The binder covers a largely helical surface of its target, a ribbon-helix-helix CopG domain-containing protein from Lachnospiraceae. Leucines, isoleucines and valines make much of this surface greasy, with polar and charged side chains scattered among them.

Target sequence: MQKDNIKHTFTVRLSEETANICAAGMAIDDCRSRNEFIEKAIKYYVGYLSADKDKLVLGEQIQKLVESSVKSSESRLSNQTFRIAVELAKLQRILSFYCQIDEETLTQLHRVCEKEVKNINGALSLEDIIRHEK

Starting binder, 91 residues: MSKEKRFKIARFLLEIAENILKENPELKNPNIIFIALMILFTAIMIIKSVGETEETKKLKEEAKKVLEEIEKRQKGGYFPGLSDFARKLLN

Computed backbone of the complex, before any changes:
Amino acid sequence: MQKDNIKHTFTVRLSEETANICAAGMAIDDCRSRNEFIEKAIKYYVGYLSADKDKLVLGEQIQKLVESSVKSSESRLSNQTFRIAVELAKLQRILSFYCQIDEETLTQLHRVCEKEVKNINGALSLEDIIRHEK
Amino acid sequence: MSKEKRFKIARFLLEIAENILKENPELKNPNIIFIALMILFTAIMIIKSVGETEETKKLKEEAKKVLEEIEKRQKGGYFPGLSDFARKLLN
Repeated sequence: MQKDNIKHTFTVRLSEETANICAAGMAIDDCRSRNEFIEKAIKYYVGYLSADKDKLVLGEQIQKLVESSVKSSESRLSNQTFRIAVELAKLQRILSFYCQIDEETLTQLHRVCEKEVKNINGALSLEDIIRHEK
Repeated sequence: MSKEKRFKIARFLLEIAENILKENPELKNPNIIFIALMILFTAIMIIKSVGETEETKKLKEEAKKVLEEIEKRQKGGYFPGLSDFARKLLN
């Protein structure tokens, strides 16, 4: 009530089909009022028209991953790579729903990632031995 | 999501991968290499979901160039299995 004290009122005329879709959507989204559902639908549709906003969100998530990897110490590389792998897997699962990525290919990729992250530990161990200058 | 939007997301992901290469010219940090490869994989898998068109063929060639640049800059060969898998997906 306190946050809703400024409201604009105007008449909206909907076709019978659209009114039925609105009622069904309210049930799915568990909305208590038609006004609430319509406000959500308008915000969603404007977001759809602004396709570039979705790119900005994705870019920000990836930029955070890059920044965290730059801050990390190389002496703990395998742990940081594992954490990065987890965050990237979450992003790929989200994009899988949106972009219809083949689930079997994604599973195969994640298996290769798991093996390769373990291999980077071995590579670092060999580098320590090789870099023995004495 | 429509094929057009998926194509635009794949193009955007490739642009991100290219920007990572521009901002990290020596690619000495394996974490940065891993991020670039995983973003590239995501783009490749989306390209495949869109199907074969003249536009996706061009984007696929751009993805091949990004992979070649990562492999060229990658001293020590931190992720050879991922590189091999990416080449298989692109062929």

Nothing here is measured: structures and outcomes alike are computational predictions.

The binder's helix 2 supplies most of the starting interface, helped by helix 1, helix 4 and nearby loops. Each round makes substitutions in the parent sequence, the best design so far, and is judged against it. Substituted residues always belong to the binder.

## Round 1: Positions 31 and 35

Do Asn31 to Tyr and Ile35 to Phe make the association less stable? Yes, far less stable in the prediction, so the parent sequence stays.

In the parent's helix 2, Asn31 hydrogen-bonds to target Gln80 and Thr81, while Ile35 nestles against target Leu65, Val66 and Ile84. The variant cannot be placed reliably on the target; perhaps these sites lack room for aromatic rings.

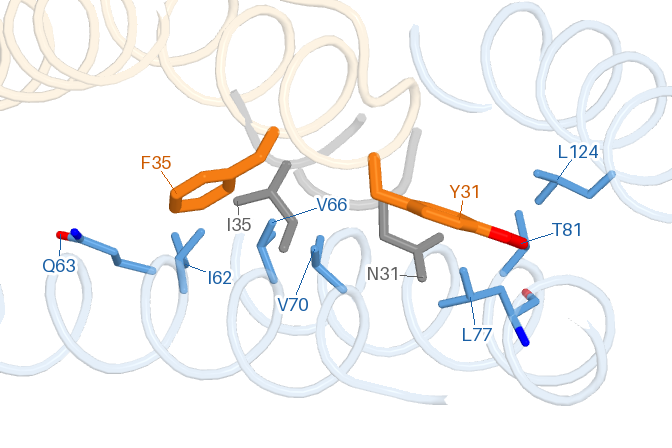
Asn31 to Tyr and Ile35 to Phe near target Val66, Leu77 and Thr81, with old side chains gray, new ones orange and target residues blue. The close-ups each come from a single predicted structure, whose polar contacts are dashed; the text counts only contacts that most of the models share.

## Round 2: Positions 8 and 41

Does the binder bind better with Lys8 to Glu and Phe41 to Ile? Yes, it is predicted to, and both substitutions are carried forward.

Ile41 in helix 2 keeps the ring's contact with target Leu109. Position 8 in helix 1 only grazes target Lys55 before and after, although a negative charge should suit that neighbor better. Either substitution could be responsible.

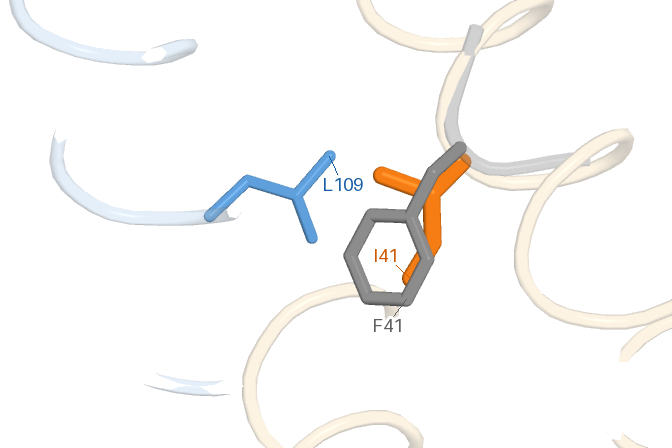
Phe41 to Ile beside target Leu109.

## Round 3: Positions 45 and 89

Are Met45 to Lys and Leu89 to His gain-of-affinity substitutions? No, together they sharply reduce predicted affinity and are dropped.

Met45 in helix 2 lies among target Ile101, Thr105, Leu106 and Leu109, whereas Leu89 in helix 4 merely brushes Thr105. No dependable complex emerges. Burying lysine's charge in a mostly nonpolar patch is the likelier cause.

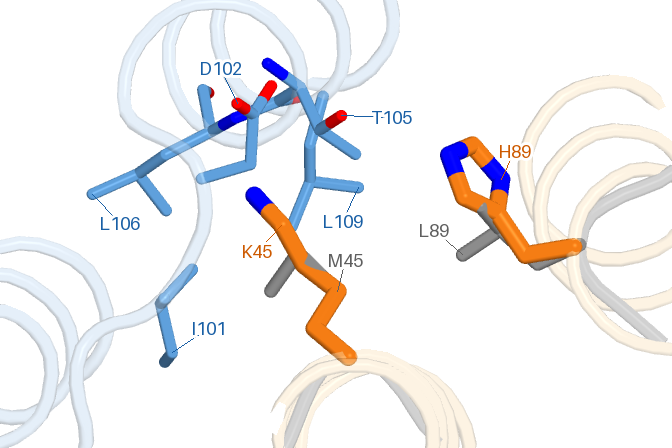
Met45 to Lys and Leu89 to His, overlaid on the parent's pose, near target Ile101, Thr105 and Leu109.

## Round 4: Positions 34 and 46

Do Phe34 to Glu and Ile46 to Leu reduce affinity? Yes, computed affinity falls steeply, and neither is kept.

Both sit in helix 2. Phe34 rests against target Ile84, Ala85, Leu88, Cys113 and Val117, and Ile46 against target Cys99 and Ile101. The variant's placement is uncertain, but a carboxylate in the ring's greasy pocket probably costs more than the conservative leucine.

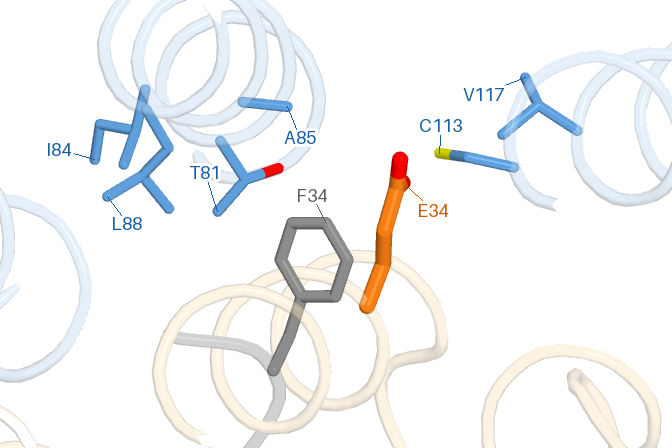
Phe34 to Glu among target Ile84, Leu88, Cys113 and Val117.

## Round 5: Positions 78 and 81

Would a variant with Tyr78 to Glu and Gly81 to Lys bind better or worse than the parent sequence? Neither; predicted binding is about the same, so the parent stays.

Loop position 78 goes from no consistent contact to skimming target Glu116 and Ile120. In helix 4, Lys81 adds packing against Glu116 and retains glycine's hydrogen bond to it, which comes from the backbone.

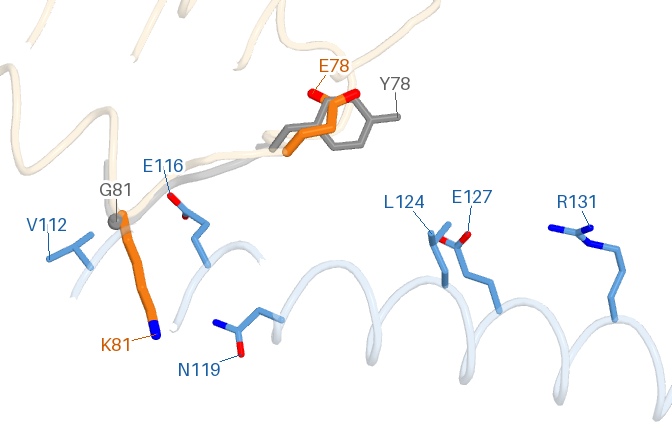
Gly81 to Lys and Tyr78 to Glu near target Val112, Glu116 and Asn119.

## Round 6: Positions 38 and 54

Do Met38 to Asn and Glu54 to Lys destabilize the association? No, the modelled association becomes more stable, and both enter the parent sequence.

In helix 2, Asn38 gives up methionine's contacts with target Leu109 and Cys113, keeps Leu88 and hydrogen-bonds to Gln92. A polar group can suit greasy surroundings when it finds a partner. In helix 3, Lys54 just reaches target Asp29 and Asp30, which glutamate would tend to repel. Helix 1 also gains contacts with target Tyr44, Tyr48 and Ser50, so the credit cannot be assigned.

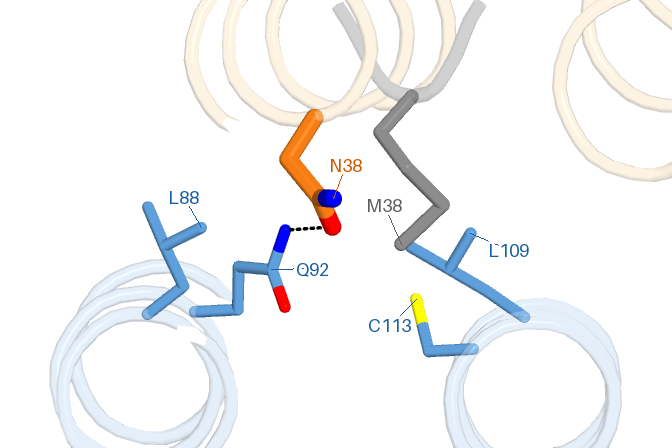
Met38 to Asn with target Leu88, Gln92, Leu109 and Cys113.

## Round 7: Positions 32 and 81

Does the binder bind better with Ile32 to Ser and Gly81 to Tyr? No, about the same by prediction, and the parent stands.

Ser32 in helix 2 loses isoleucine's contact with target Val66. Tyr81 keeps the backbone hydrogen bond and leans on target Lys115 and Glu116. The effects may cancel, or both may be small.

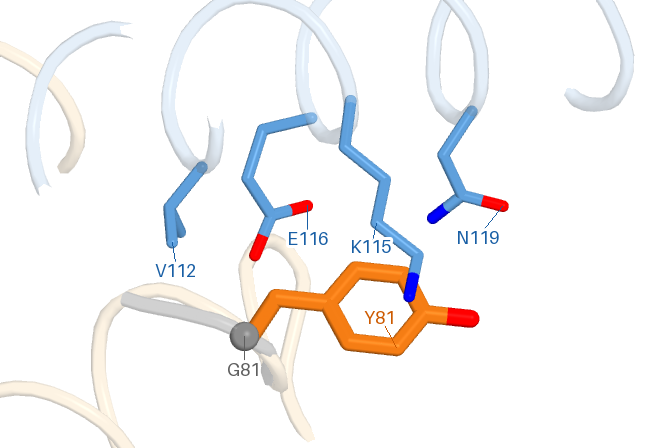
Gly81 to Tyr beside target Lys115 and Glu116.

## Round 8: Positions 35, 78 and 79

Do Ile35 to Trp, Tyr78 to Trp and Phe79 to His bring a gain of affinity? No, they bring a large predicted loss and are discarded.

The loop substitutions preserve packing on target Ile120, and His79 adds a hydrogen bond to target Glu116. Trp35 leaves target Leu65 and spreads onto Ser69, Val70 and Leu88, while helix 1 loses contacts. The bulky ring may shift how the binder sits.

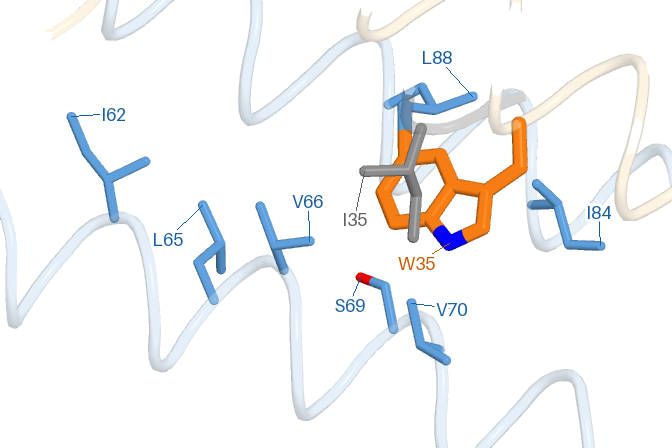
Ile35 to Trp among target Leu65, Val66, Val70 and Ile84.

## Round 9: Positions 1 and 6

Do Met1 to Ser and Arg6 to Gln reduce affinity? No, computed affinity seems steady, and the parent is retained.

The binder's first residue lets go of target Tyr98. In helix 1, Gln6 keeps arginine's contact with target Cys99 but not Gln100. The lost contacts appear to contribute little.

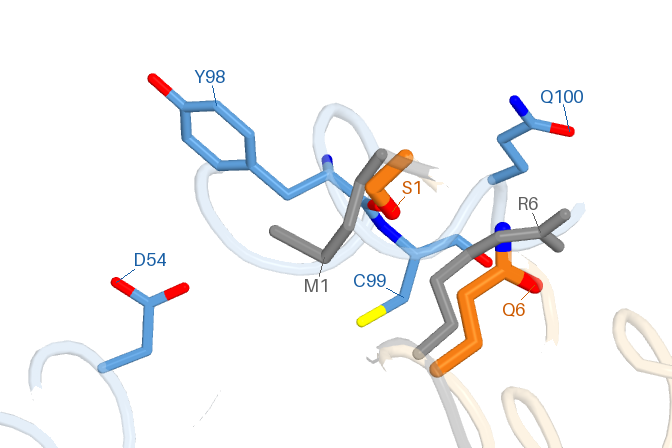
Arg6 to Gln and Met1 to Ser near target Tyr98, Cys99 and Gln100.

## Round 10: Positions 31 and 49

Would Asn31 to Phe with Ser49 to Asn bind better or worse than the parent sequence? Worse, the prediction says, so neither is adopted.

Phe31 touches more of the target but cannot make asparagine's hydrogen bonds to target Gln80 and Thr81. At the other end of helix 2, position 49 moves its hydrogen bond from the backbone of target Cys99 to that of Gln100. Extra packing plausibly fails to repay the polar bonds lost at 31.

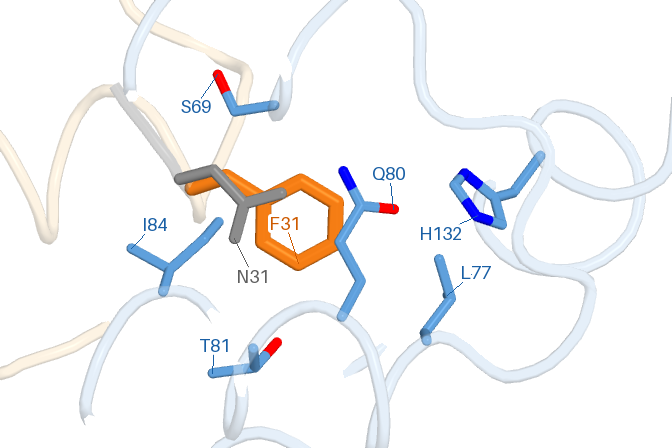
Asn31 to Phe near target Leu77, Gln80 and Thr81.

## Round 11: Positions 4, 12 and 20

Do Glu4 to Asn, Phe12 to Leu and Ile20 to Leu make the association less stable? Yes, predicted stability declines, and the parent stays.

All three loosen helix 1. Position 4 leaves target Lys43 and Tyr44, position 12 leaves target Lys55 and Gly59, and Leu20 scarcely reaches target Val66, where isoleucine packs. Reach and shape seem to matter even when a residue stays hydrophobic.

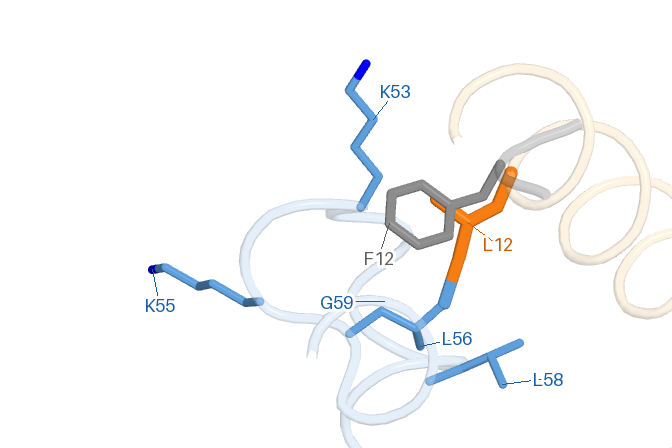
Phe12 to Leu near target Lys55, Leu58 and Gly59.

## Round 12: Positions 1, 4 and 54

Does the binder bind better with Met1 to Ser, Glu4 to His and Lys54 to Arg? Yes, modelled binding improves, and all three are carried forward.

Arg54 packs against target Asp29 and forms a salt bridge where lysine hardly makes contact. His4 keeps glutamate's contacts with target Lys43 and Tyr44, and Ser1 again releases target Tyr98. The salt bridge is an attractive explanation, though it is not tested alone.

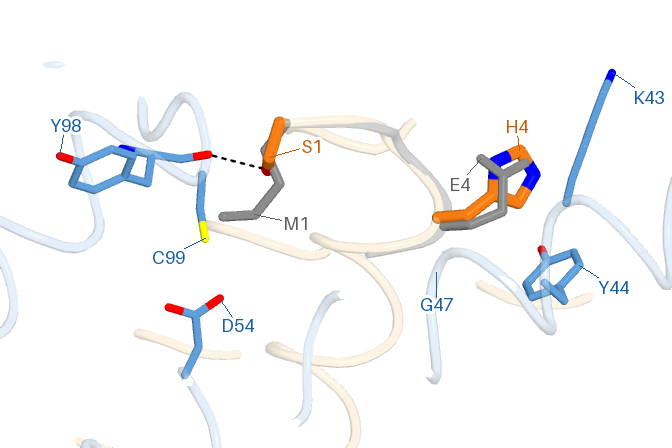
Glu4 to His and Met1 to Ser near target Lys43, Tyr44 and Tyr98.

## Round 13: Positions 4, 7 and 54

Are His4 to Glu, Phe7 to Ala and Arg54 to Glu gain-of-affinity substitutions? No, together they lower expected affinity and are dropped.

All three positions disengage. In helix 1, position 4 loses target Lys43 and Tyr44, and Ala7 lacks the ring that rests on Tyr44. Glu54 forfeits the salt bridge to target Asp29, consistent with that acidic patch preferring a positive partner.

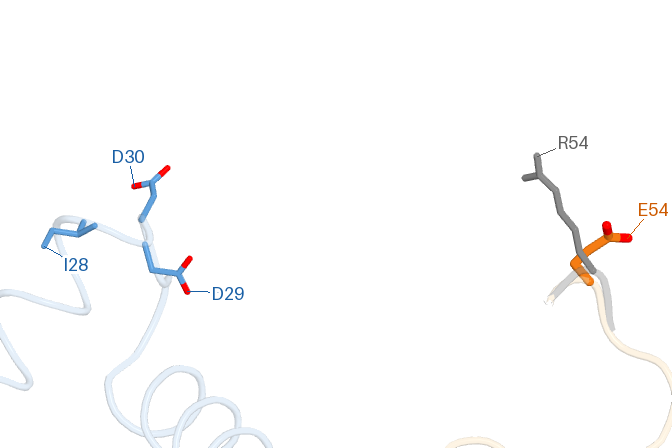
Arg54 to Glu near target Ile28, Asp29 and Asp30.

## Round 14: Positions 8 and 82

Do Glu8 to Gln and Leu82 to Tyr reduce affinity? Yes, predicted affinity drops greatly, leaving the parent in place.

By now Glu8 forms a salt bridge with target Lys55, which neutral glutamine cannot do. Leu82 in helix 4 sits against target Val112, its backbone hydrogen-bonded to target Glu116. Without a trustworthy structure for the variant, lost charge pairing and crowding by tyrosine both remain possible.

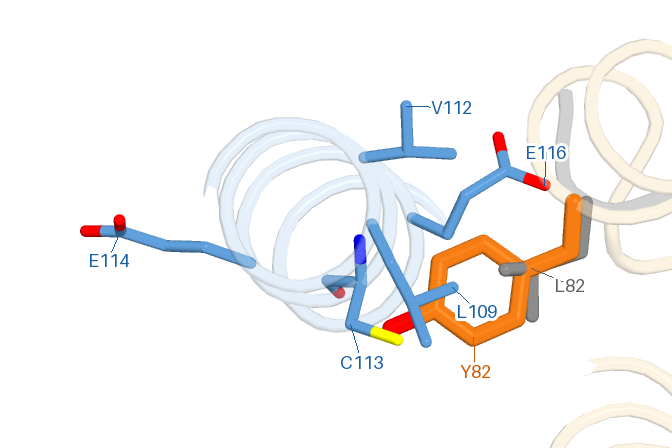
Leu82 to Tyr, overlaid on the parent's pose, near target Val112, Cys113 and Glu116.

## Round 15: Positions 35 and 55

Would Ile35 to His with Glu55 to Met bind better or worse than the parent sequence? Far worse in the computation, so both are set aside.

His35 keeps isoleucine's neighbors and hydrogen-bonds to the backbone of target Leu65, but puts a polar ring among hydrocarbons. In helix 3, Met55 still touches target Tyr44, yet loses glutamate's hydrogen bond to it and the salt bridge to target Lys40. Either could hurt.

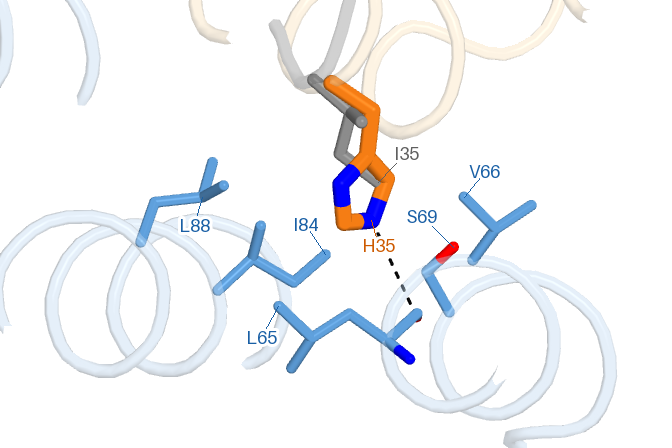
Ile35 to His among target Leu65, Val66 and Ile84.

## Round 16: Positions 12 and 55

Do Phe12 to Val and Glu55 to Trp make the association less stable? Yes, the modelled association weakens, and the parent remains.

The smaller Val12 holds target Lys55 but loses Gly59. Binder Trp55 preserves packing and hydrogen bonding with target Tyr44 but has no charge for target Lys40. Binder Glu8 also loses its salt bridge, so poorer charge pairing may contribute.

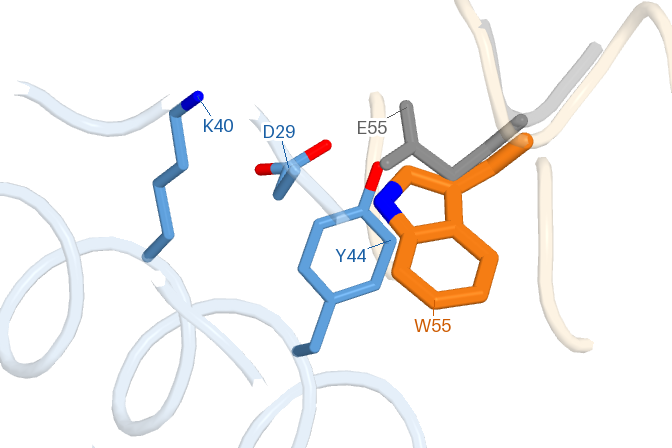
Glu55 to Trp near target Asp29, Lys40 and Tyr44.

## Round 17: Positions 30 and 35

Does the binder bind better with Pro30 to Ala and Ile35 to His? No, predicted binding is far worse, and neither is kept.

Early in helix 2, Pro30 has no persistent contact, and alanine only brushes target Leu77. His35 hydrogen-bonds to target Ser69 but loses Leu65. A second large loss with this histidine points toward position 35, although removing proline could also alter the helix.

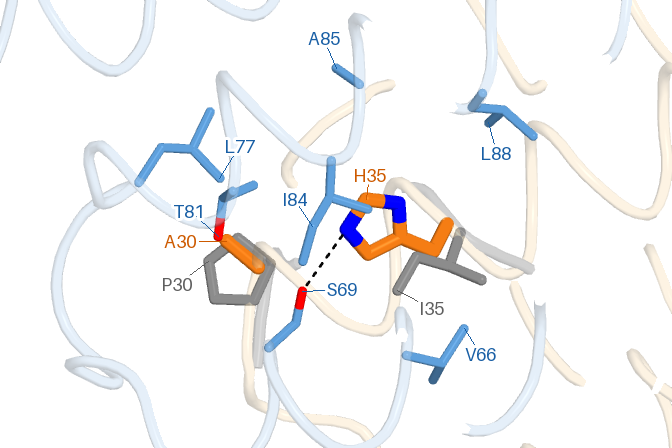
Ile35 to His and Pro30 to Ala near target Val66, Ser69, Leu77 and Ile84.

## Round 18: Positions 46 and 82

Are Ile46 to Phe and Leu82 to Lys gain-of-affinity substitutions? No, the pair greatly reduces computed affinity and is discarded.

The variant finds no reliable binding position, so explanations are tentative. Phenylalanine may crowd isoleucine's site against target Cys99 and Ile101, while lysine brings a charge to where leucine meets target Val112.

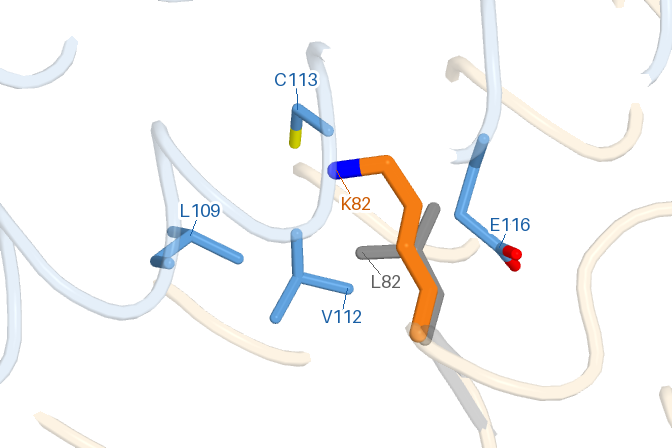
Leu82 to Lys, overlaid on the parent's pose, near target Leu109, Val112 and Glu116.

## What this target wants

The best design comes from round 12 and is predicted to bind far better than the start. It carries Met1 to Ser, Glu4 to His, Lys8 to Glu, Met38 to Asn, Phe41 to Ile and Glu54 to Arg.

Final sequence: SSKHKRFEIARFLLEIAENILKENPELKNPNIIFIALNILITAIMIIKSVGETRETKKLKEEAKKVLEEIEKRQKGGYFPGLSDFARKLLN

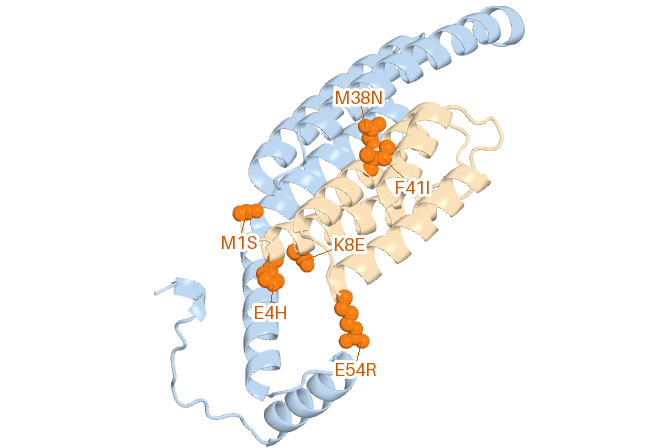
The final complex, with the target pale blue, the binder pale orange and side chains that differ from the start as orange spheres.

Because substitutions always come in groups, preferences at single positions are inferences. The predictions favor a well-fitted hydrophobic core on the binder: Phe34, Ile35, Met45 and Ile46 in helix 2, supported by Phe12 in helix 1 and Leu82 in helix 4. Within it they favor small polar side chains with partners, Asn31 for target Gln80 and Thr81, and Asn38 for target Gln92.

Around that core they favor complementary charges: Glu8 for target Lys55, Arg54 for target Asp29, and Glu55 for target Lys40. Binder positions 1 and 81 appear tolerant. The predictions argue against charges at 34, 45 or 82, aromatic rings at 31, 35, 46 or 82, and smaller side chains at 12.